Engineer: An isoleucine on a strand of the target meets three aromatic side chains of our starting antibody Fv. The target is U6 snRNA-associated Sm-like protein LSm8, from Neocallimastigaceae.

Target: MANLQDYVDQHISVITNDGRVIIGVLKGYDQATNIILEHSVERIFRPTEGVESSELGLHIIRGDNIAIVGQIDVEEDESIDWSLVQANPILPVNYNLK

Starting Fv: VH: EVQLQQSGPELVKPGASVKISCKTSGYTSTSYKMYWVKQSLGKSLEWIGGNFVDLGVLTYKQFFKGKATLTVDKSSSTAYMELRSLTSEDSAVYYCARWDFTDSIDYFFWGQGTSVTVSS VL: DIVMTQSQKFMSTSVGDRVSVTCKSSQNIYNDLAWYQQKPGQSPKALIYSASNRYSGVPDHFTGSGSGTDFTLTISNVQSADLAEYFCQQYFNAPLTFGGGTKLEIK

Structure prediction before any mutation:
Amino acid sequence: MANLQDYVDQHISVITNDGRVIIGVLKGYDQATNIILEHSVERIFRPTEGVESSELGLHIIRGDNIAIVGQIDVEEDESIDWSLVQANPILPVNYNLK
Amino acid sequence: EVQLQQSGPELVKPGASVKISCKTSGYTSTSYKMYWVKQSLGKSLEWIGGNFVDLGVLTYKQFFKGKATLTVDKSSSTAYMELRSLTSEDSAVYYCARWDFTDSIDYFFWGQGTSVTVSS
Amino acid sequence: DIVMTQSQKFMSTSVGDRVSVTCKSSQNIYNDLAWYQQKPGQSPKALIYSASNRYSGVPDHFTGSGSGTDFTLTISNVQSADLAEYFCQQYFNAPLTFGGGTKLEIK
């Protein structure tokens, strides 16, 4: 997560260490890399059903729970019919890997 | 030890304004996430809003927009809430609270409360 | 806004009993829930964070459990000093909303 400043006011995707996928507009961050998202939505992946979206609104993600942050291509993201996407949920990060 | 010291009780007339201070002392994380809570007699706690200075966000519960104004003087570690156009429905105890998190622990520190009485 | 519901406003118990205070959220908040004790004339005191983790100095007869939408604060071996009101608070999303409270009365 070098240089979160470039992501401020951008639509980002966050994958948490416990496997959640959260989409939102990055409004701020602090020195510990805690972030706050506006208009955030959690995407819940299910193997036999389409993606469920849960609106979170104004949501803080703890820096120690962030695995991946990436900027979203909003045009491409909006072109996907998430109700047709079936996939396994992301498993929690395993800290025991060698 | 972290302590939040609020300003003293207020007895005010309808239509007036009041500004409550909340000073943090003791060593804490660099996080500065302050929020305010209203507790009317015999009622639950109501979240008024938060000034999360270190995250660059100021937010209010919709009902309190226009009623409350939250500010922070970070150099003195003092948060403020101004309540305007007071009515008897604003009579309550008001708390400041600080939300800090360190090493995956969520700390919630509370001030002692400031009683505001709006009398006719 | 996330609505937090404590269905029992009053509970009556005796010293030595086991009592459970319940709290339900209107949506999944995972484990982002705190429990508070408030004695008359005092500010709320945090007992539990992350649904089940006791703060240092909180007596071990307070136990938090649950996740998702259903949460419980269990007070085992109730003592007279436990006379208080108990609140849950979610800190999953702003506004950080509270349950209506449960007053514990001790016979």
């Amino acid at each position: 997560m070098a240089n979160l400043q470039d992501y401020v006011d951008q639509h980002i995707s966050v994958i948490t260490n416990d496997g959640r996928v959260i989409i939102g507009v990055l409004k701020g961050y602090d020195q510990a890399t805690n972030i706050i998202l506006e208009h955030s939505v959690e995407r819940i992946f299910r193997p036999t059903e389409g993606v469920e979206s849960s609106e979170l609104g104004l949501h803080i993600i703890r820096g120690d729970n962030i695995a991946i942050v990436g900027q979203i291509d909003v045009e491409e993201d909006e072109s996907i019919d998430w109700s047709l996407v079936q996939a396994n949920p992301i498993l929690p990060v395993n800290y025991n890997l060698k | 030890e972290v302590q939040l010291q609020q300003s003293g009780p207020e007895l005010v007339k309808p239509g007036a304004s009041v500004k409550i201070s909340c000073k943090t002392s003791g060593y804490t994380s660099t996080s500065y996430k302050m929020y305010w809570v209203k507790q009317s007699l015999g009622k639950s706690l109501e979240w008024i809003g938060g000034n999360f200075v270190d995250l660059g966000v100021l937010t209010y519960k919709q009902f309190f927009k226009g009623k409350a104004t939250l500010t922070v003087d970070k150099s003195s570690s003092t948060a403020y809430m101004e309540l305007r156009s007071l009515t008897s429905e604003d009579s309550a105890v008001y708390y400041c609270a600080r939300w800090d998190f360190t090493d995956s622990i969520d700390y919630f520190f509370w001030g002692q409360g400031t009683s505001v009485t709006v009398s006719s | 806004d996330i609505v937090m519901t404590q269905s029992q406003k009053f509970m009556s118990t005796s010293v030595g009993d086991r009592v459970s205070v319940t709290c339900k959220s209107s949506q999944n908040i995972y484990n982002d829930l705190a429990w508070y004790q408030q004695k008359p004339g005092q500010s709320p005191k945090a007992l539990i964070y992350s649904a089940s983790n006791r703060y240092s100095g909180v007596p071990d007869h307070f136990t938090g459990s649950g996740s998702g939408t259903d949460f419980t604060l269990t007070i085992s071996n109730v003592q007279s000093a436990d006379l208080a009101e108990y609140f849950c608070q979610q800190y999953f999303n702003a506004p950080l909303t509270f349950g209506g409270g449960t007053k514990l009365e001790i016979k």

Analyst: Every structure and outcome here comes from computed complexes, and nothing is measured. Numbering is sequential along each chain. Binder residues are marked heavy or light; the rest are the target's.

Engineer: Light Phe92 touches Leu56 and His59. With tyrosine in its place, would the binder hold more firmly?

Analyst: No, far less firmly, by prediction. No reliable pose emerges, so the contacts offer no explanation.

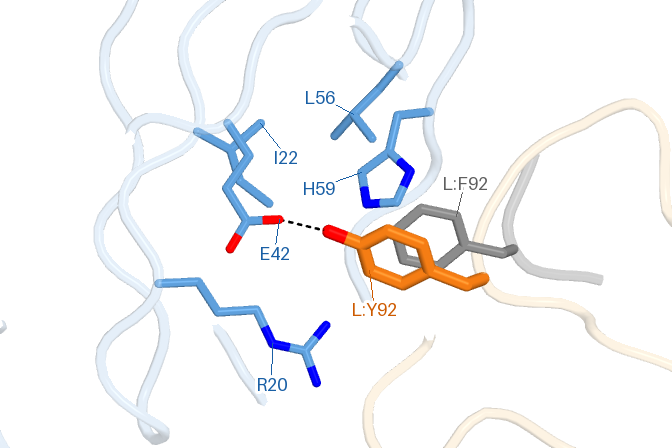
Tyrosine (orange) in place of light Phe92 (gray), with target residues including Leu56 and His59 (blue). These views use one predicted model apiece and draw its polar contacts as dashes; the text counts only contacts that most of the models share.

Engineer: Take leucine in place of both heavy Val57 and light Phe92, and tyrosine in place of light Ala94. The valine touches Lys27 and Ile36, the alanine Leu58. Does this mutant outperform the parent sequence?

Analyst: No, it is predicted to underperform. Its placement is uncertain, and no single mutation can be blamed.

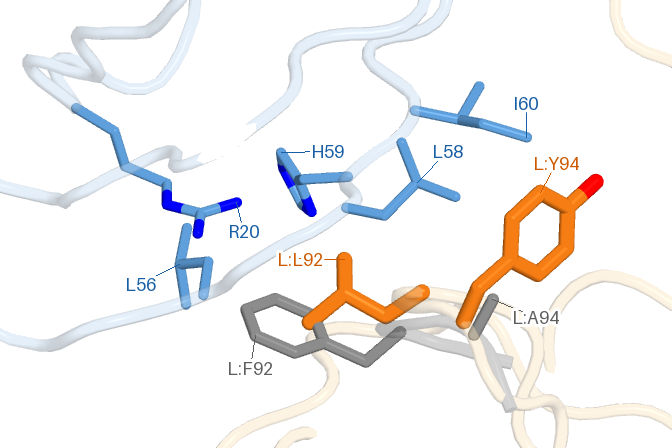
Leucine and tyrosine at light 92 and 94, with target Leu56, Leu58 and His59.

Engineer: Evaluate phenylalanine in place of heavy Leu55, glutamate in place of heavy Asp100, and leucine in place of light Pro95. Only heavy Leu55 has steady contacts: Tyr29, Asp30, Asn34, Ile36 and Ile60.

Analyst: A better predicted binder, and now the parent sequence. The phenylalanine also reaches Gly28 and Ile35, light Leu95 grazes Leu58, and the glutamate finds no partner. The ring may cover the strands more fully, though its contribution is not isolated.

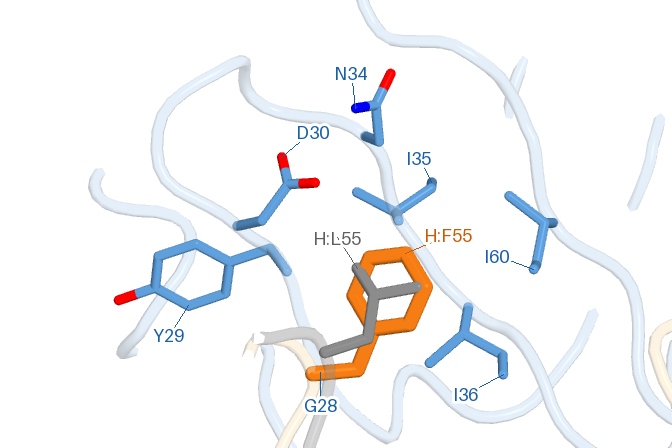
Phenylalanine in place of heavy Leu55, with target Gly28, Ile35 and Ile36.

Engineer: Heavy Lys33 and heavy Asp106 form salt bridges with Asp30 and Arg62, and heavy Thr59 touches Leu58. Are arginine, asparagine and serine in their respective places worth keeping?

Analyst: No, predicted binding declines sharply. Arginine keeps its bridge, asparagine only hydrogen-bonds to Arg62, and serine scarcely reaches Leu58. Either weakened contact could contribute.

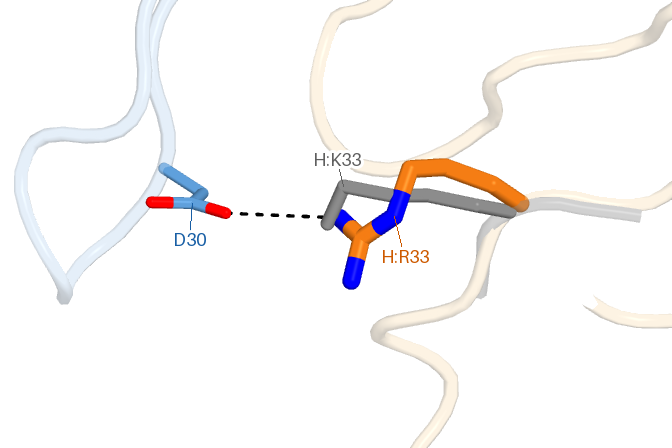
Arginine in place of heavy Lys33, with target Asp30.

Engineer: Is tryptophan in place of light Tyr30 an improvement? The tyrosine lies against Arg20 and hydrogen-bonds to Glu42.

Analyst: No, a predicted step backward. Tryptophan retains only Arg20, apparently giving up Glu42 for nothing in return.

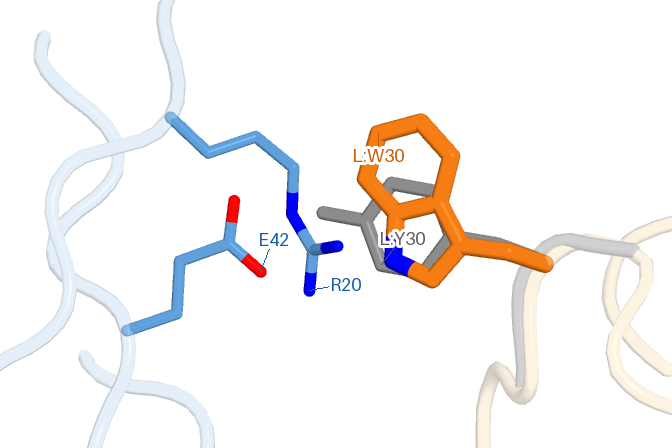
Tryptophan in place of light Tyr30, with target Arg20 and Glu42.

Engineer: Would aspartate in place of that tyrosine hold more firmly?

Analyst: Yes, by prediction, and it joins the parent sequence. It also gives up Glu42, but a salt bridge to Arg20 probably more than compensates.

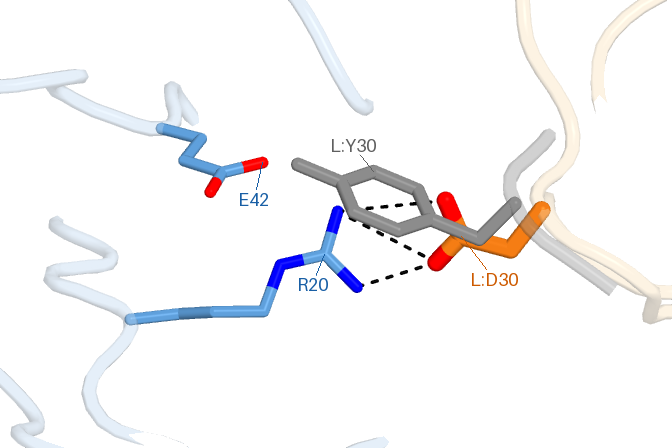
Aspartate in place of light Tyr30, with target Arg20 and Glu42.

Engineer: Consider tyrosine in place of both heavy Phe55, on the strands, and light Phe92, on His59, plus threonine in place of heavy Asp103, near Asp64. Does that outperform the parent sequence?

Analyst: No, it underperforms as modelled, although threonine trades charge repulsion for a hydrogen bond. Heavy Tyr55 bonds to Asp30 but leaves Ile60, and light Tyr92 holds His59 only through a backbone hydrogen bond. Lost packing may outweigh the gains.

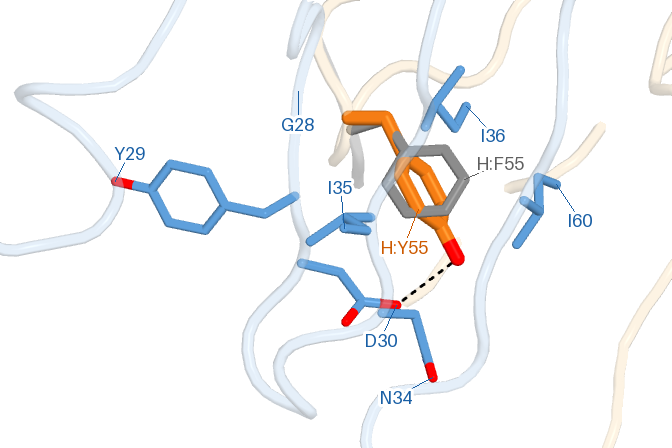
Tyrosine in place of heavy Phe55, with target Asp30 and Ile60.

Engineer: Evaluate tyrosine in place of heavy Trp99, which rests on Ile60.

Analyst: A far worse predicted binder. The smaller ring makes no steady contact, and the heavy Lys33 bridge disappears. Uncovering the nonpolar Ile60 is a plausible cost.

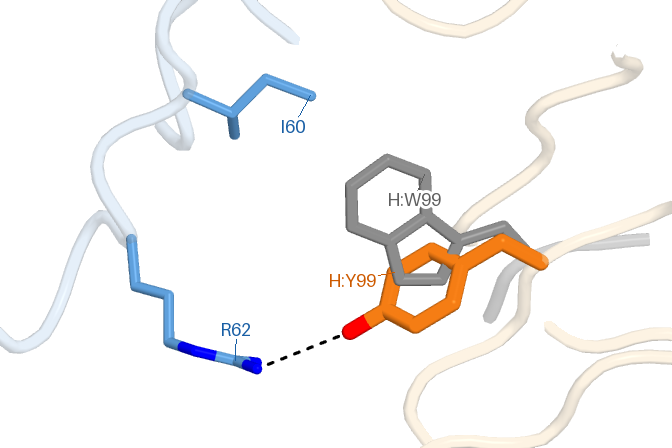
Tyrosine in place of heavy Trp99, with target Ile60 and Arg62.

Engineer: Is proline in place of heavy Phe101, which touches Asn34 and Arg62, worth keeping?

Analyst: No, computed binding falls steeply. Proline loses both contacts, and its constrained backbone may reshape the loop.

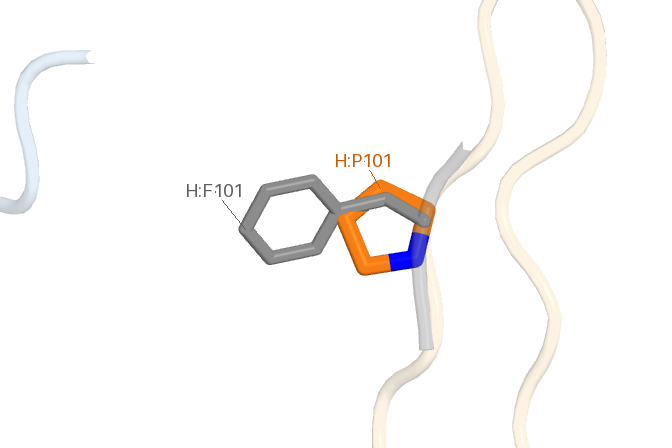
Proline in place of heavy Phe101, with the old binder laid onto the new pose.

Engineer: Is tyrosine in place of heavy Phe55, on the strands around Ile36, an improvement by itself?

Analyst: No, a predicted setback. It loses Gly28, Ile35 and Ile60, suggesting that the hydroxyl disturbs how the ring sits.

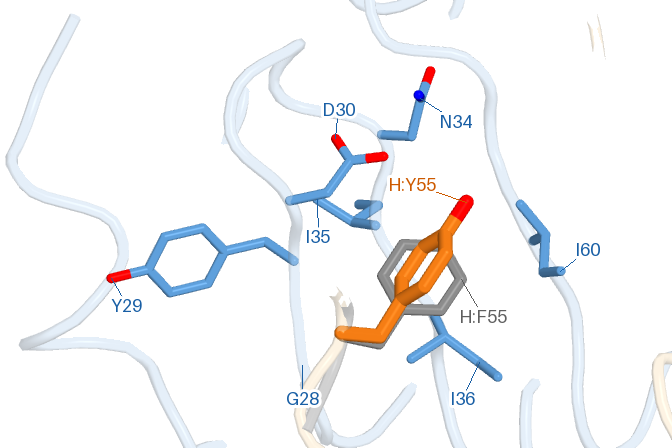
Tyrosine in place of heavy Phe55, with target Gly28, Ile35 and Ile60.

Engineer: Would alanine in place of heavy Ile105, which grazes Arg62, hold more firmly?

Analyst: No, about as firmly in the prediction. Alanine has no steady contact, so this side chain seems peripheral. Isoleucine stays.

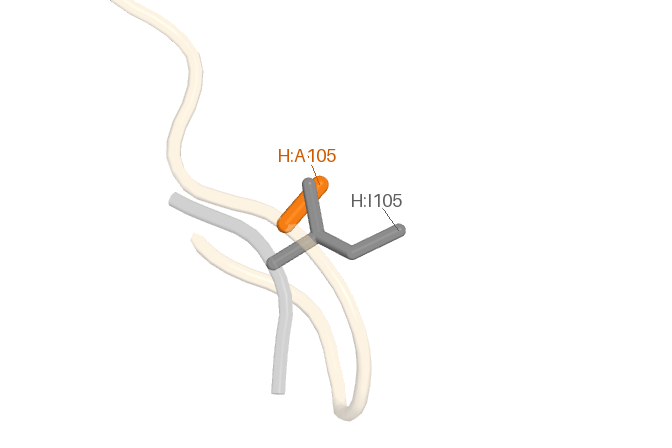
Alanine in place of heavy Ile105.

Engineer: Take tyrosine in place of heavy Trp99, glutamate in place of heavy Phe101, and valine in place of light Ala94. The originals cover Ile60, Asn34, Arg62 and Leu58. Does this mutant outperform the parent sequence?

Analyst: No, they are predicted to perform alike, and it is not adopted. Tyrosine again lacks contact, but glutamate forms a salt bridge with Arg62, and valine touches both Leu58 and Ile60. Together they may offset losing tryptophan.

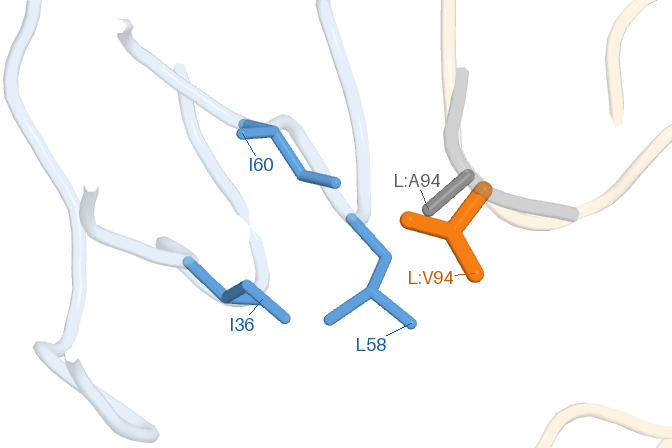
Valine in place of light Ala94, with target Ile36, Leu58 and Ile60.

Engineer: Evaluate leucine in place of heavy Lys33, the salt-bridge partner of target Asp30.

Analyst: A better predicted binder, and the new parent sequence. Leucine settles against Ile60, heavy Ser31 hydrogen-bonds to Asn34, and heavy Asp54 no longer crowds the like-charged Asp30. Nonpolar contact and less repulsion seem worth more than the bridge.

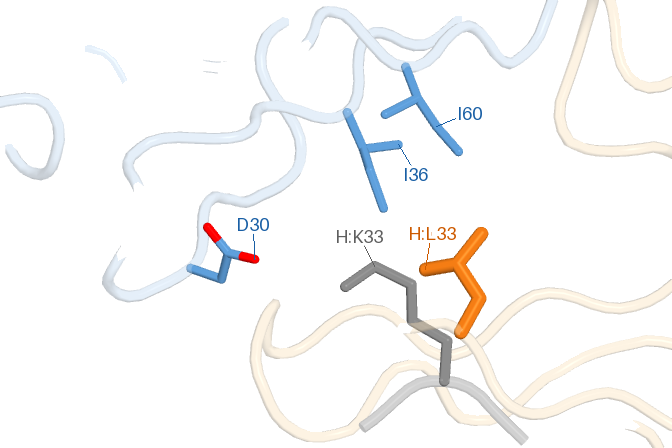
Leucine in place of heavy Lys33, with target Asp30, Ile36 and Ile60.

Engineer: Consider asparagine in place of heavy Asp54, tyrosine in place of heavy Phe55, and glutamine in place of light Phe92. The first two originals adjoin Tyr29 and Asp30, the third Leu56 and His59. Worth keeping?

Analyst: Not especially; predicted binding barely changes, so the parent sequence stands. Asparagine grazes Tyr29, and glutamine preserves the old contacts. Tyrosine loses Asn34 and Ile35 but hydrogen-bonds to Asp30, so gains and losses may cancel.

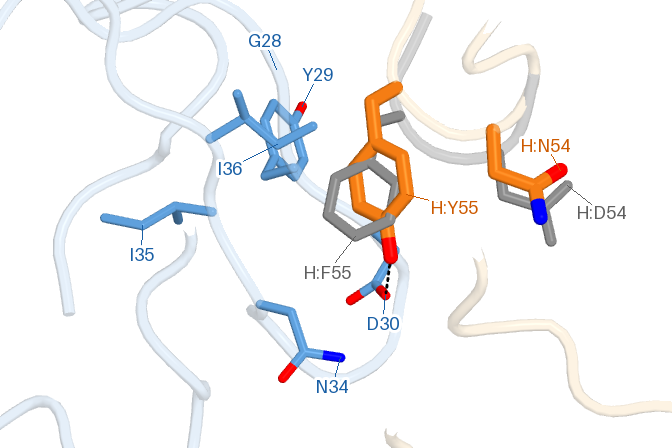
Asparagine and tyrosine at heavy 54 and 55, with target Tyr29, Asp30 and Asn34.

Engineer: Is threonine in place of light Leu95, which brushes Leu58, an improvement?

Analyst: No, it is modelled as on par, and leucine stays. Threonine brushes Leu58 too, probably too lightly to matter.

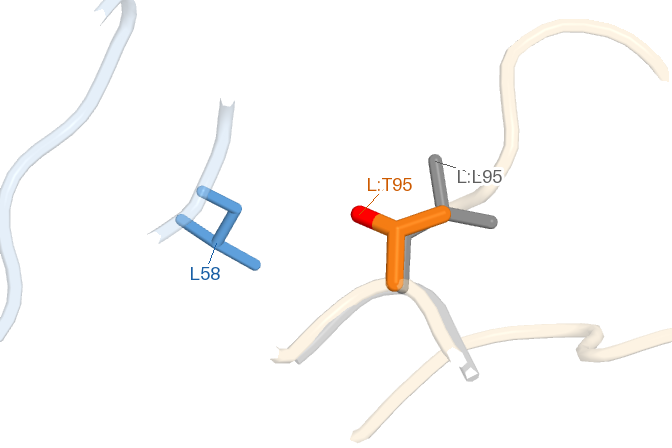
Threonine in place of light Leu95, with target Leu58.

Engineer: Take tyrosine in place of heavy Ser29, which has no steady contact, leucine in place of heavy Phe55 on the strands, and arginine in place of light Asp30, paired with Arg20. Would that hold more firmly?

Analyst: No, less firmly, by prediction. Tyrosine finds no partner, leucine loses Gly28 and Ile35, and arginine pairs with Asp18 but sits against Arg20. Repulsion and reduced packing could both contribute.

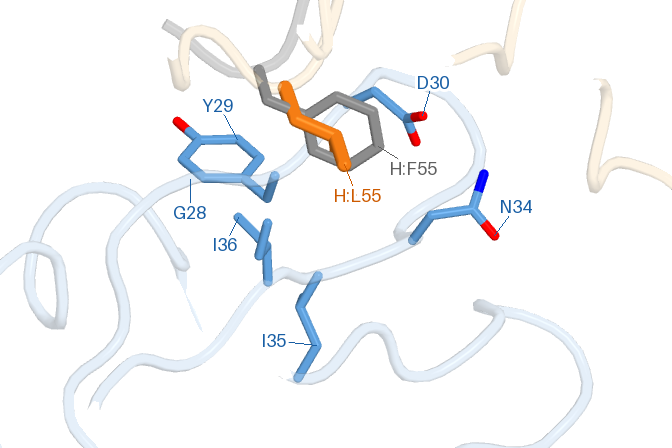
Leucine in place of heavy Phe55, with target Gly28, Ile35 and Ile36.

Engineer: Does valine in place of heavy Trp99, on Ile60, outperform the parent sequence?

Analyst: No, it is expected to underperform. Valine seems too short to reach Ile60, and light Ala94 loses its contact there too.

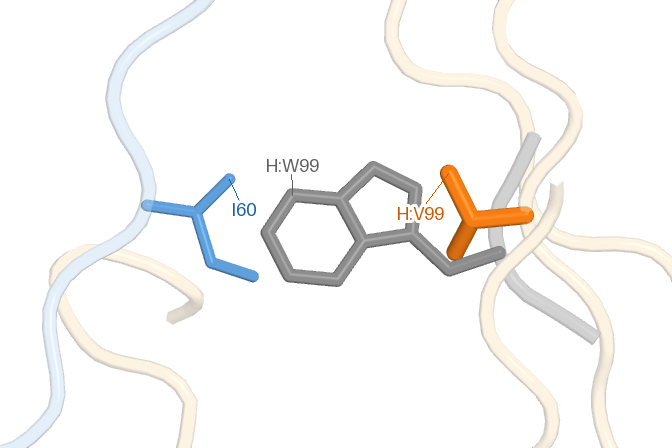
Valine in place of heavy Trp99, with target Ile60.

Engineer: Evaluate aspartate in place of heavy Val57, which touches Lys27 and Ile36.

Analyst: A far worse predicted binder. Aspartate makes no steady contact, even with Lys27, and heavy Phe55 loses Ile35 and Ile36. A charge probably suits this nonpolar spot poorly.

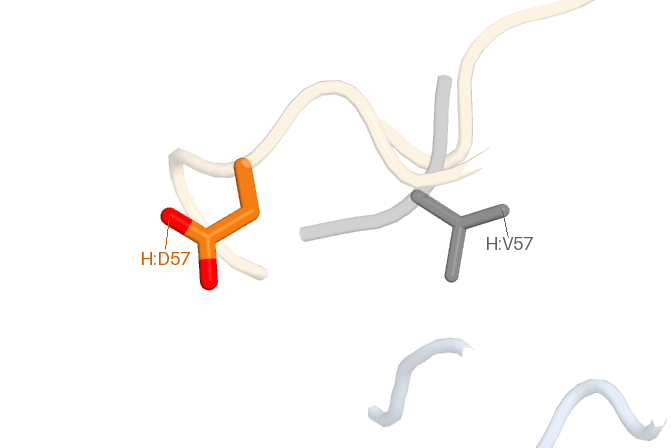
Aspartate in place of heavy Val57, with the old binder laid onto the new pose.

Engineer: Which design is best overall?

Analyst: The one carrying heavy Leu33, heavy Phe55, heavy Glu100, light Asp30 and light Leu95. It is predicted to bind far better than the start, with a confidently modelled interface.

Final Fv: VH: EVQLQQSGPELVKPGASVKISCKTSGYTSTSYLMYWVKQSLGKSLEWIGGNFVDFGVLTYKQFFKGKATLTVDKSSSTAYMELRSLTSEDSAVYYCARWEFTDSIDYFFWGQGTSVTVSS VL: DIVMTQSQKFMSTSVGDRVSVTCKSSQNIDNDLAWYQQKPGQSPKALIYSASNRYSGVPDHFTGSGSGTDFTLTISNVQSADLAEYFCQQYFNALLTFGGGTKLEIK

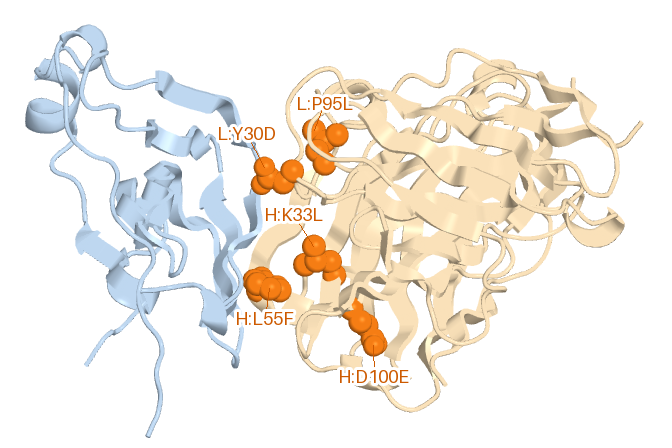
The final complex, target pale blue and binder pale orange, with side chains that differ from the start as orange spheres.

Engineer: What does this target want from a binder?

Analyst: The predictions favor nonpolar cover over its strands: phenylalanine at heavy 55 and valine at heavy 57 around Ile36, with leucine at heavy 33, tryptophan at heavy 99 and phenylalanine at heavy 101 around Ile60. Aspartates at light 30 and heavy 106 meet Arg20 and Arg62, while light 92 and 94 make backbone hydrogen bonds with His59 and Leu58.

They disfavor aspartate at heavy 57, proline at heavy 101 and tryptophan at light 30. Without compensating mutations, they also disfavor shrinking heavy Trp99 or adding a hydroxyl to the rings at heavy 55 and light 92.